# Reading a Minibinder Interface on a Blue Light Sensor Protein

A tyrosine on a loop is the landmark of this site on a blue light sensor protein from Alphaproteobacteria. Small alanine, serine and valine side chains lie nearby, along with an aspartate and an arginine. The binder is a helical miniprotein of 72 residues. Every structure and binding effect described here is predicted by computation, not measured.

Target sequence: MFRLLYVSTASASAAVALHETMRAILLVSDANNRRDGITGFLLSDGYVFVQVLEGPERNVQACFSRICADDRNRTPEVRDAGPATERLFPQWSMCGLNLSGRDNLLLRPGNIGFDLLGAAPGALLQHLQTLVHYHGPALIQAHAPLMRASV

Starting binder: MDEYAKKFMKHMKENYSDEELQNTLLELFATYEYLLEQVSKIKDKKERKEFTEELKEAYKTMYENIVKDFLS

Backbone model:
């Protein structure tokens, strides 16, 4: 088992439409990750992306290479990578949380003041696990009900 | 922060009567202000200037699309 943790920043067009951007990423990630045995979690605060990828090393590294080529990300940087004994985010091929979303999660206690770019990798991983635990209803998933827009 | 949001909302009320449209544009404006603050922390002057211009253009495009969708 291999775990990779990276941070990046959103492109300008991705950032102003972050919910739609994350939903699009998660739809593509779900299909690829189910096939490749990858699970994980994608977080954004409206500017920074943080993502954990867990699975077979070759598949995780190939997934990260595609992420680096994705123009919705700027400057992806690996914060931790290595062997893991168990998955920390086993429940989803990928799920997401948008802290800057409709519920204004960014301003809630516990999210204010946490330094996603500066935190040590262990602290960042613990923070992500806490967010997943407490914000279950706000998680964006590939198989979440499609919001019907009257277009 | 509060002062900018108040000015923005006053402008929205002067130009648009639809409350859902006003609130949607306020959310976009708040997103834009937050992003400008993050961009201001970029140390490289050229990168900061380029991303600021990209962000202004992205905001303008999204603003116009929201208004168009609500009023069409």
């Amino acid at each position: 088992m291999f775990r990779l943790l990276y941070v990046s920043t959103a492109s300008a067009s991705a950032a102003v439409a972050l919910h739609e951007t994350m939903r699009a990423i998660l739809l593509v990630s779900d299909a690829n990750n189910r096939r490749d045995g990858i699970t994980g979690f994608l977080l954004s605060d409206g500017y920074v992306f943080v993502q954990v990828l867990e699975g077979p090393e070759r598949n995780v590294q190939a997934c990260f290479s595609r992420i680096c080529a994705d123009d919705r990300n700027r400057t992806p940087e690996v914060r931790d990578a290595g062997p893991a004994t168990e998955r920390l985010f086993p429940q989803w091929s990928m799920c997401g949380l948008n802290l800057s979303g409709r519920d204004n999660l960014l301003l809630r206690p516990g999210n204010i003041g946490f330094d996603l770019l500066g935190a040590a990798p262990g602290a960042l991983l613990q923070h992500l696990q806490t967010l997943v635990h407490y914000h279950g209803p706000a998680l964006i998933q590939a198989h979440a009900p499609l919001m019907r827009a009257s277009v | 922060m509060d002062e900018y949001a108040k000015k923005f909302m006053k402008h929205m009320k002067e130009n648009y009567s639809d409350e859902e449209l006003q609130n949607t544009l306020l959310e976009l404006f708040a997103t834009y202000e937050y992003l400008l603050e993050q961009v201001s922390k970029i140390k490289d002057k050229k990168e900061r200037k380029e991303f600021t211009e990209e962000l202004k253009e992205a905001y303008k495009t999204m603003y116009e699309n929201i208004v168009k969708d609500f009023l069409s």

The binder's helix 2 sets Tyr34, Leu35 and Gln38 against target Asp45, Gly46, Ala15, Val16 and that tyrosine, Tyr47. Its helix 3 brings Phe51, Glu54, Leu55 and Ala58 to target Ser11, Ala12, Val16, Tyr47 and Arg74. Each step makes one mutation in the template, the best design so far, and is compared with it.

## 1. Phe51→Tyr

Binder Phe51 rests against target Ser11, Ala12, Tyr47 and Arg74. What does adding a hydroxyl to its ring do?

Result: The variant comes out far ahead in the prediction and becomes the template. Tyr51 keeps those contacts and hydrogen-bonds to the backbone of target Ala10 and Ala12, which probably anchors the ring. Elsewhere, binder Glu27 meets target Arg102, and binder Leu55 eases off Ala12.

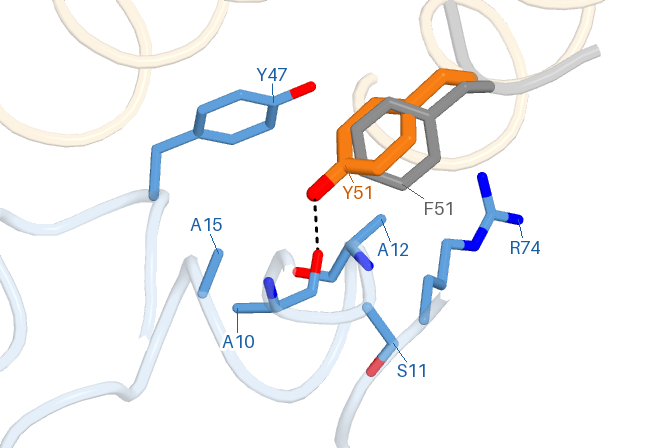
Phe51→Tyr, with the old side chain gray, the new one orange, and target residues including Ala10, Ala12 and Tyr47 blue. Dashes in these pictures mark polar contacts in a single prediction; some don't hold up in repeat predictions, and the text doesn't count them.

## 2. Leu55→Phe

A turn along helix 3, binder Leu55 now only grazes target Ala12 and Val16. How does an aromatic ring fare there?

Result: Phenylalanine comes out far behind in the prediction, so leucine stays. The binder cannot be placed reliably, perhaps because the ring crowds the interface.

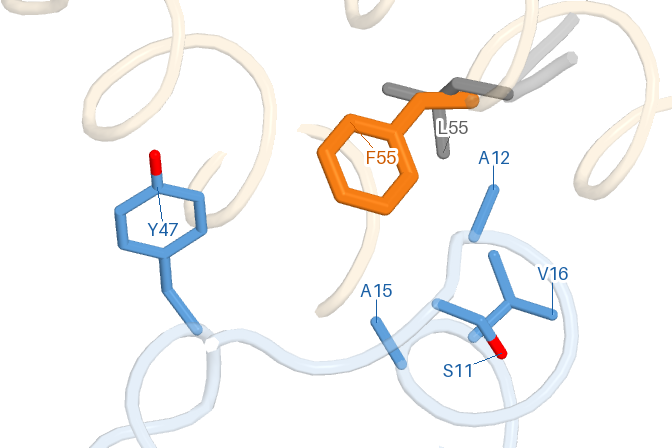
Leu55→Phe beside target Ala12, Val16 and Tyr47.

## 3. Tyr51→Trp

Binder Tyr51 bonds to the target backbone at Ala10 and Ala12 while leaning on Tyr47 and Arg74. What if it becomes tryptophan?

Result: In the prediction, this comes out far behind, with no dependable bound arrangement. Tryptophan is bulkier and lacks the hydroxyl, and either difference could matter.

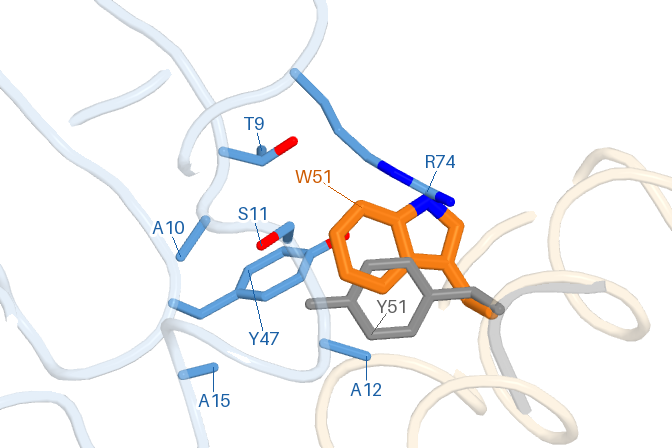
Tyr51→Trp, overlaid on the template's pose, near target Ala10, Ala12, Tyr47 and Arg74.

## 4. Ala58→Ile

Binder Ala58, on helix 3, sits against target Ala12 and Val16. What does a larger hydrophobic group bring?

Result: The mutation comes out far behind in the prediction. Ile58 adds target Ser13 to its partners, while binder Glu54 and Leu55 meet target Ala12 and binder Glu47 meets target Arg74. More contact need not mean a better fit, and the branched side chain may disturb how the helix sits.

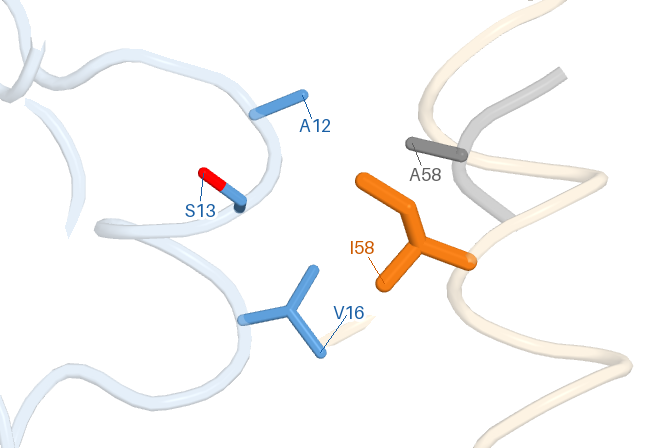
Ala58→Ile with target Ala12, Ser13 and Val16.

## 5. Ile42→Trp

From a binder loop, Ile42 just brushes target Tyr47. How does tryptophan compare?

Result: It comes out far behind in the prediction. Trp42 does lie against Tyr47, and binder Leu55 regains target Ala12. However, binder Tyr51 loses its Tyr47 contact and its hydrogen bond to Ala12, and binder Tyr34 leaves target Gly46. The new ring seems to displace more useful interactions.

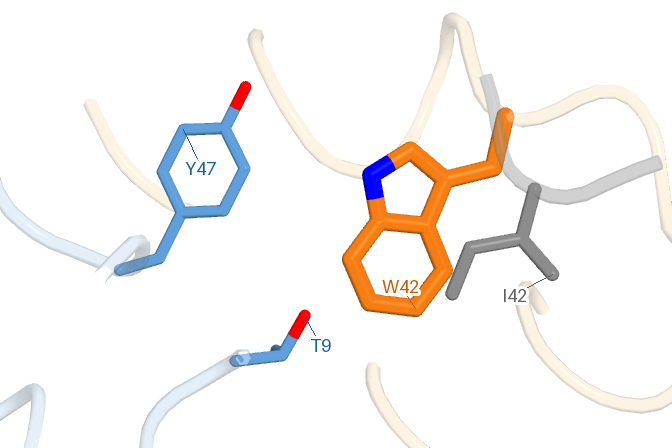
Ile42→Trp near target Thr9 and Tyr47.

## 6. Leu28→Ala

Binder Leu28, on helix 2, makes only glancing contact with target Val16. What happens when it is trimmed?

Result: Alanine comes out behind in the prediction. It has no lasting contact with the target, although binder Met62 now meets Val16. Leucine may support the rim of the interface or the binder's own fold.

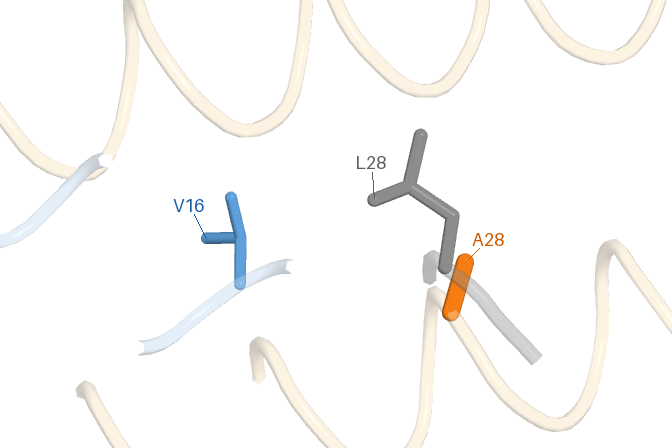
Leu28→Ala with target Val16.

## 7. Tyr51→Ile

The ring of binder Tyr51 lies among target Ser11, Ala12, Tyr47 and Arg74, and the residue bonds to the nearby backbone. How does an aliphatic side chain do?

Result: The variant comes out far behind in the prediction, and its placement is uncertain. Isoleucine offers neither a flat ring nor a polar tip, which plausibly explains the loss.

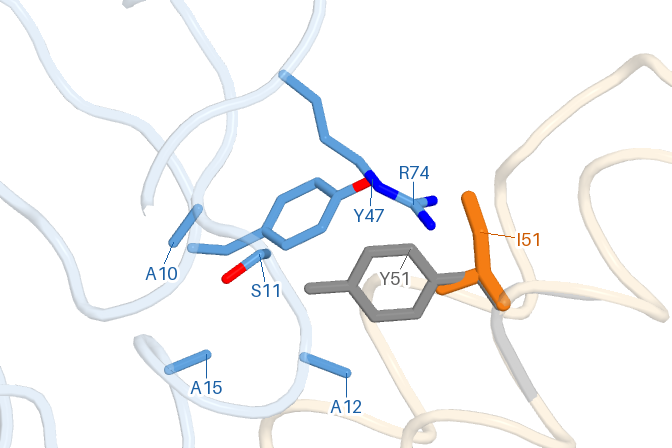
Tyr51→Ile, superimposed on the template's pose, with target Ala10, Ala12, Tyr47 and Arg74.

## 8. Leu55→Tyr

Binder Leu55 skims target Ala12 and Val16. What about a ring that carries a hydroxyl?

Result: Tyrosine comes out far behind in the prediction. It presses on target Ala12 and Tyr47, but binder Tyr34 loses its bond to target Asp45 and its Gly46 contact, and binder Leu35 loses Val16. Helix 2 instead picks up target Arg102 and Arg108. Together with step 2, this suggests that a ring here is too bulky for the original fit.

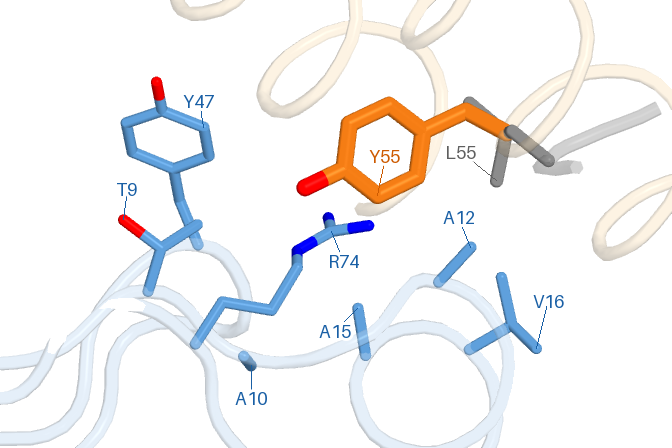
Leu55→Tyr among target Ala12, Val16 and Tyr47.

## 9. Met62→Gln

Binder Met62, farther along helix 3, touches target Ala17. What does a polar side chain of similar length do?

Result: Glutamine comes out ahead in the prediction and joins Tyr51 in the template. It rests on target Val16 instead. No new hydrogen bond to the target appears, but an amide may suit this edge position, where water is probably close.

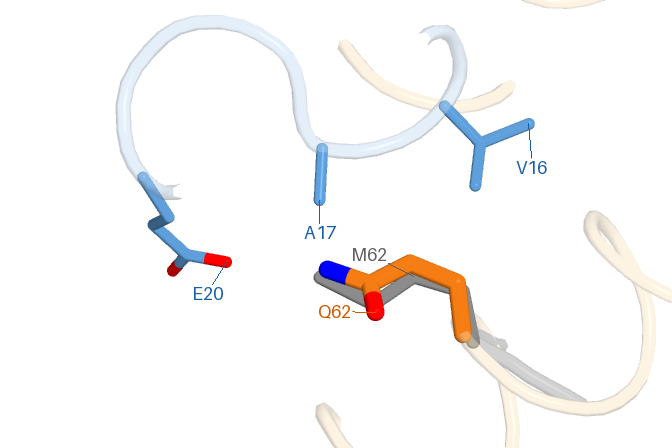
Met62→Gln beside target Val16, Ala17 and Glu20.

## 10. Tyr34→Lys

On helix 2, binder Tyr34 hydrogen-bonds to the backbone of target Asp45 and contacts Gly46 and Leu106. How does a positive charge fare near that aspartate?

Result: The prediction has lysine coming out far behind. It forms no salt bridge and merely grazes target Ser100 and Asn104. Losing the ring's packing and the backbone bond is the likely cost.

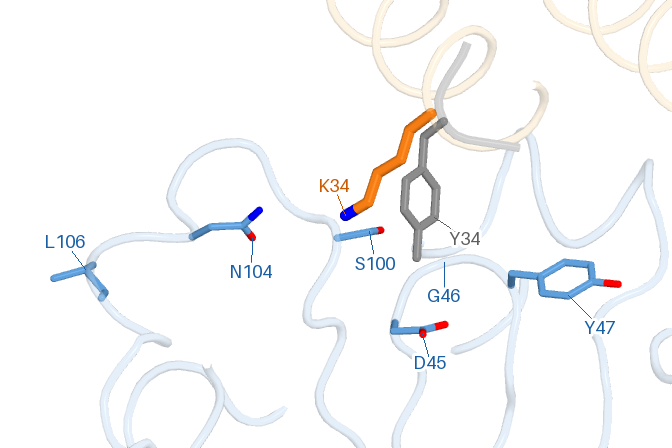
Tyr34→Lys with target Asp45, Gly46, Ser100, Asn104 and Leu106.

## 11. Gln38→Trp

Binder Gln38, on helix 2, lies against target Tyr47. What if an aromatic ring takes its place?

Result: This variant comes out far behind in the prediction. Trp38 still meets Tyr47, but the binder shifts and its Tyr34 loses target Leu106. The added bulk probably forces the move.

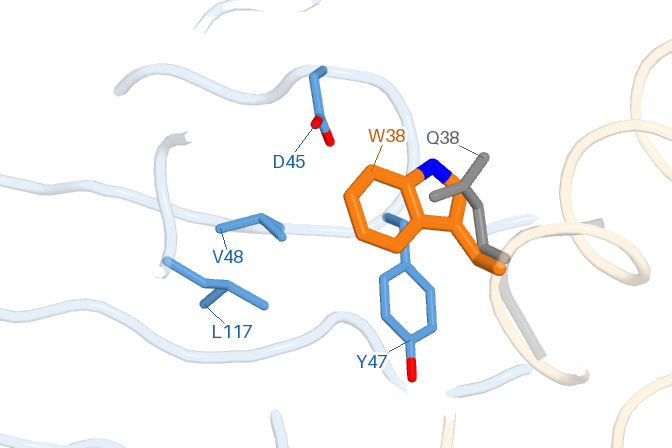
Gln38→Trp near target Asp45, Tyr47 and Val48.

## 12. Tyr51→Glu

In this template, binder Tyr51 bonds to the backbone of target Ala10 and contacts Ser11, Ala12, Tyr47 and Arg74. What does a negative charge do here?

Result: Glutamate comes out behind in the prediction. It forms a salt bridge with Arg74 but gives up the backbone bond and the packing, and binder Ala58 loses target Ser13. The charge pair appears to compensate only in part.

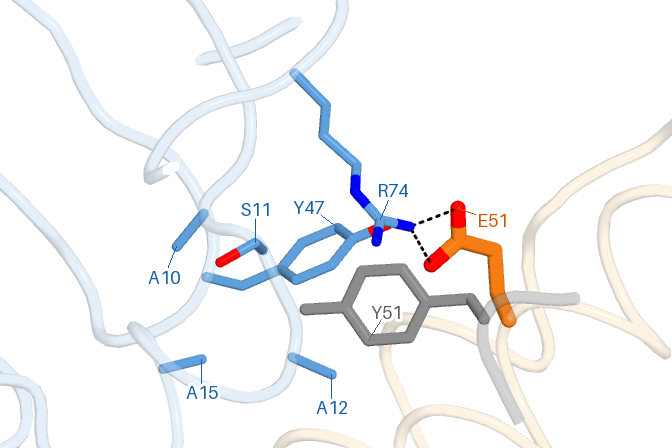
Tyr51→Glu with target Ala10, Ala12, Tyr47 and Arg74.

## 13. Leu35→Tyr

Binder Leu35, on helix 2, contacts target Ala15 and Tyr47. How does tyrosine fare in its place?

Result: It comes out far behind in the prediction, and no trustworthy pose emerges. The space that holds leucine may be too tight for a long ring with a polar tip.

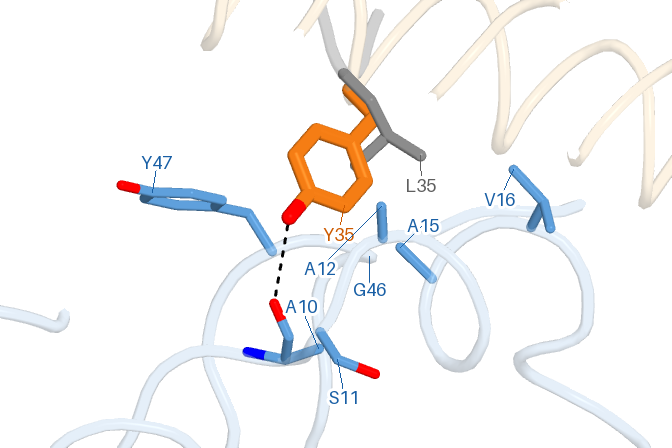
Leu35→Tyr among target Ala15, Val16 and Tyr47.

## 14. Asn23→Asp

Binder Asn23, on helix 2, has no persistent partner on the target. Does making it acidic matter?

Result: The two designs come out about level in the prediction, and the template keeps asparagine. Asp23 also finds no lasting contact, which probably explains the tie.

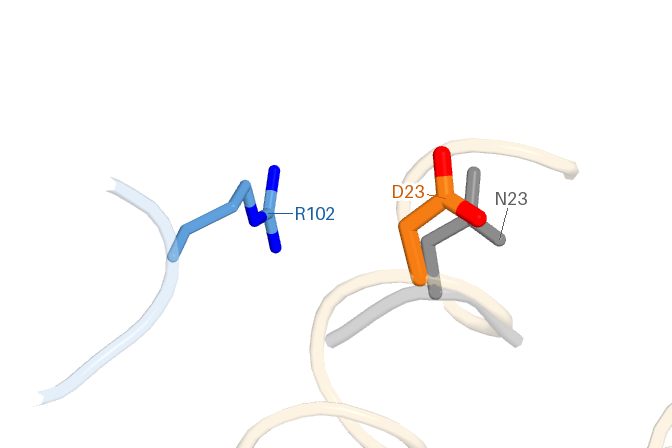
Asn23→Asp with target Arg102.

## 15. Ala58→Lys

Binder Ala58 now touches target Ala12, Ser13 and Val16. What happens with a long, flexible side chain?

Result: Lysine comes out far behind in the prediction. It keeps the same partners, but binder Tyr34 trades its hydrogen bond to target Asp45 for simple contact and loses Leu106. As with isoleucine, extra size seems to unsettle a close fit.

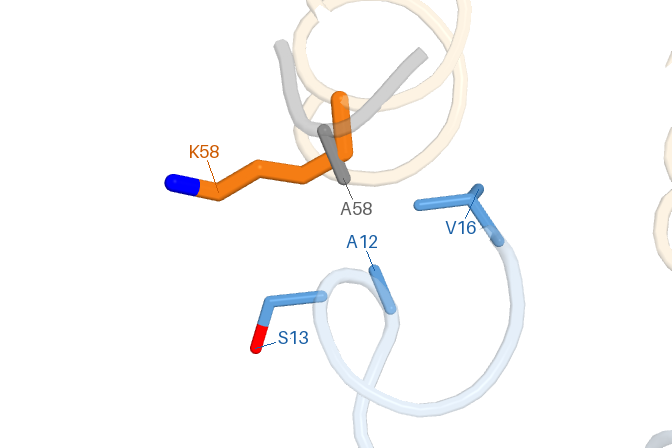
Ala58→Lys beside target Ala12, Ser13 and Val16.

## 16. Leu28→Tyr

Binder Leu28 scarcely reaches target Val16. What does enlarging it do?

Result: In the prediction, tyrosine comes out far behind, even though it now rests on Val16. The contacts do not explain this. Since alanine also trails, leucine's size and shape may matter within the binder.

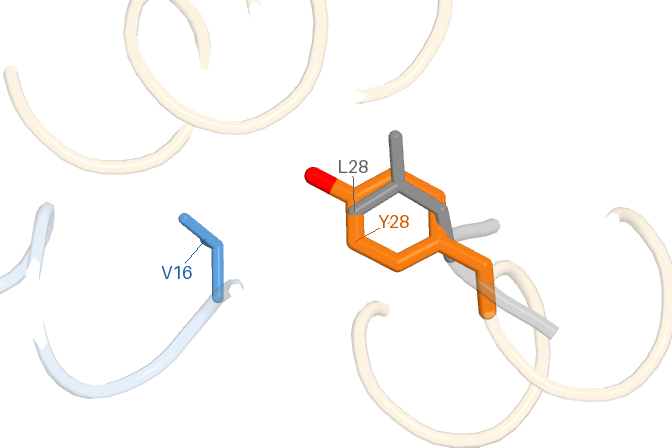
Leu28→Tyr next to target Val16.

## 17. Tyr59→Leu

Binder Tyr59, on helix 3, lightly brushes target Val16. How does a smaller, nonpolar residue compare?

Result: Leucine comes out ahead in the prediction and enters the template. It still only brushes Val16, while binder Leu55 gains target Ala12 and binder Ala58 loses target Ser13. The benefit may be indirect, through the seating of helix 3.

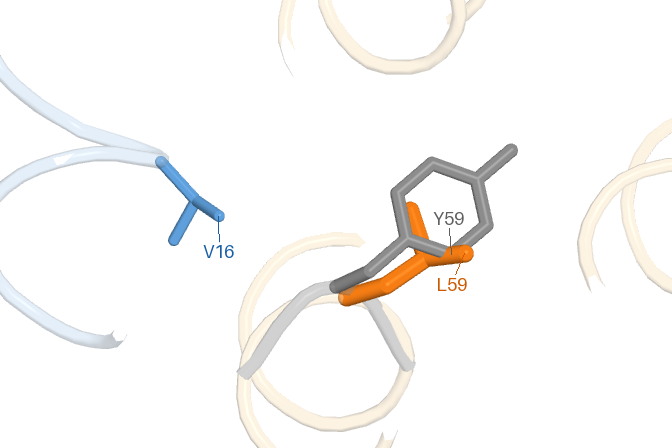
Tyr59→Leu with target Val16.

## What this target wants

The best design carries Phe51→Tyr, Met62→Gln and Tyr59→Leu. It comes out far ahead of the start in the prediction, with a confidently modelled interface.

Final binder: MDEYAKKFMKHMKENYSDEELQNTLLELFATYEYLLEQVSKIKDKKERKEYTEELKEALKTQYENIVKDFLS

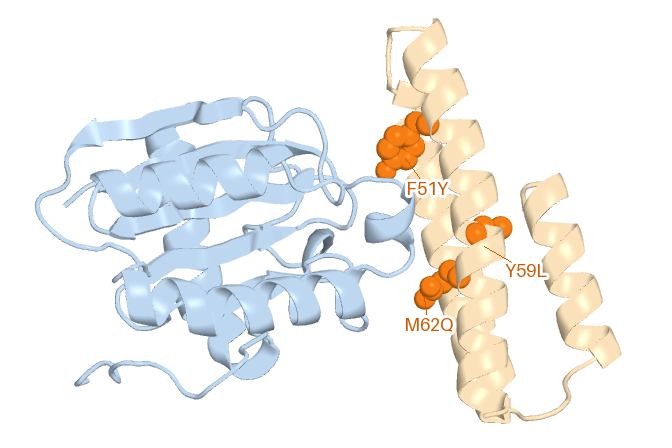
The final complex, with the target pale blue, the binder pale orange, and side chains that differ from the start as orange spheres.

The predictions favor tyrosines at binder positions 51 and 34, each combining ring packing with hydrogen bonding to the target backbone: Tyr51 at Ala10 and Ala12, and Tyr34 at Asp45. Binder Leu35 and Gln38 meet target Tyr47 with medium-sized side chains. Binder Glu54 forms a salt bridge with target Arg74, though no step tests it.

Facing the target's Ala12 and Val16, the predictions favor leucine at binder position 55, a small alanine at 58 and glutamine at 62, with leucines at 28 and 59 on the fringe. They disfavor replacing either anchoring tyrosine, enlarging position 58, trimming 28, or placing aromatic rings at 28, 35, 38, 42 or 55, even when the larger residue adds contact.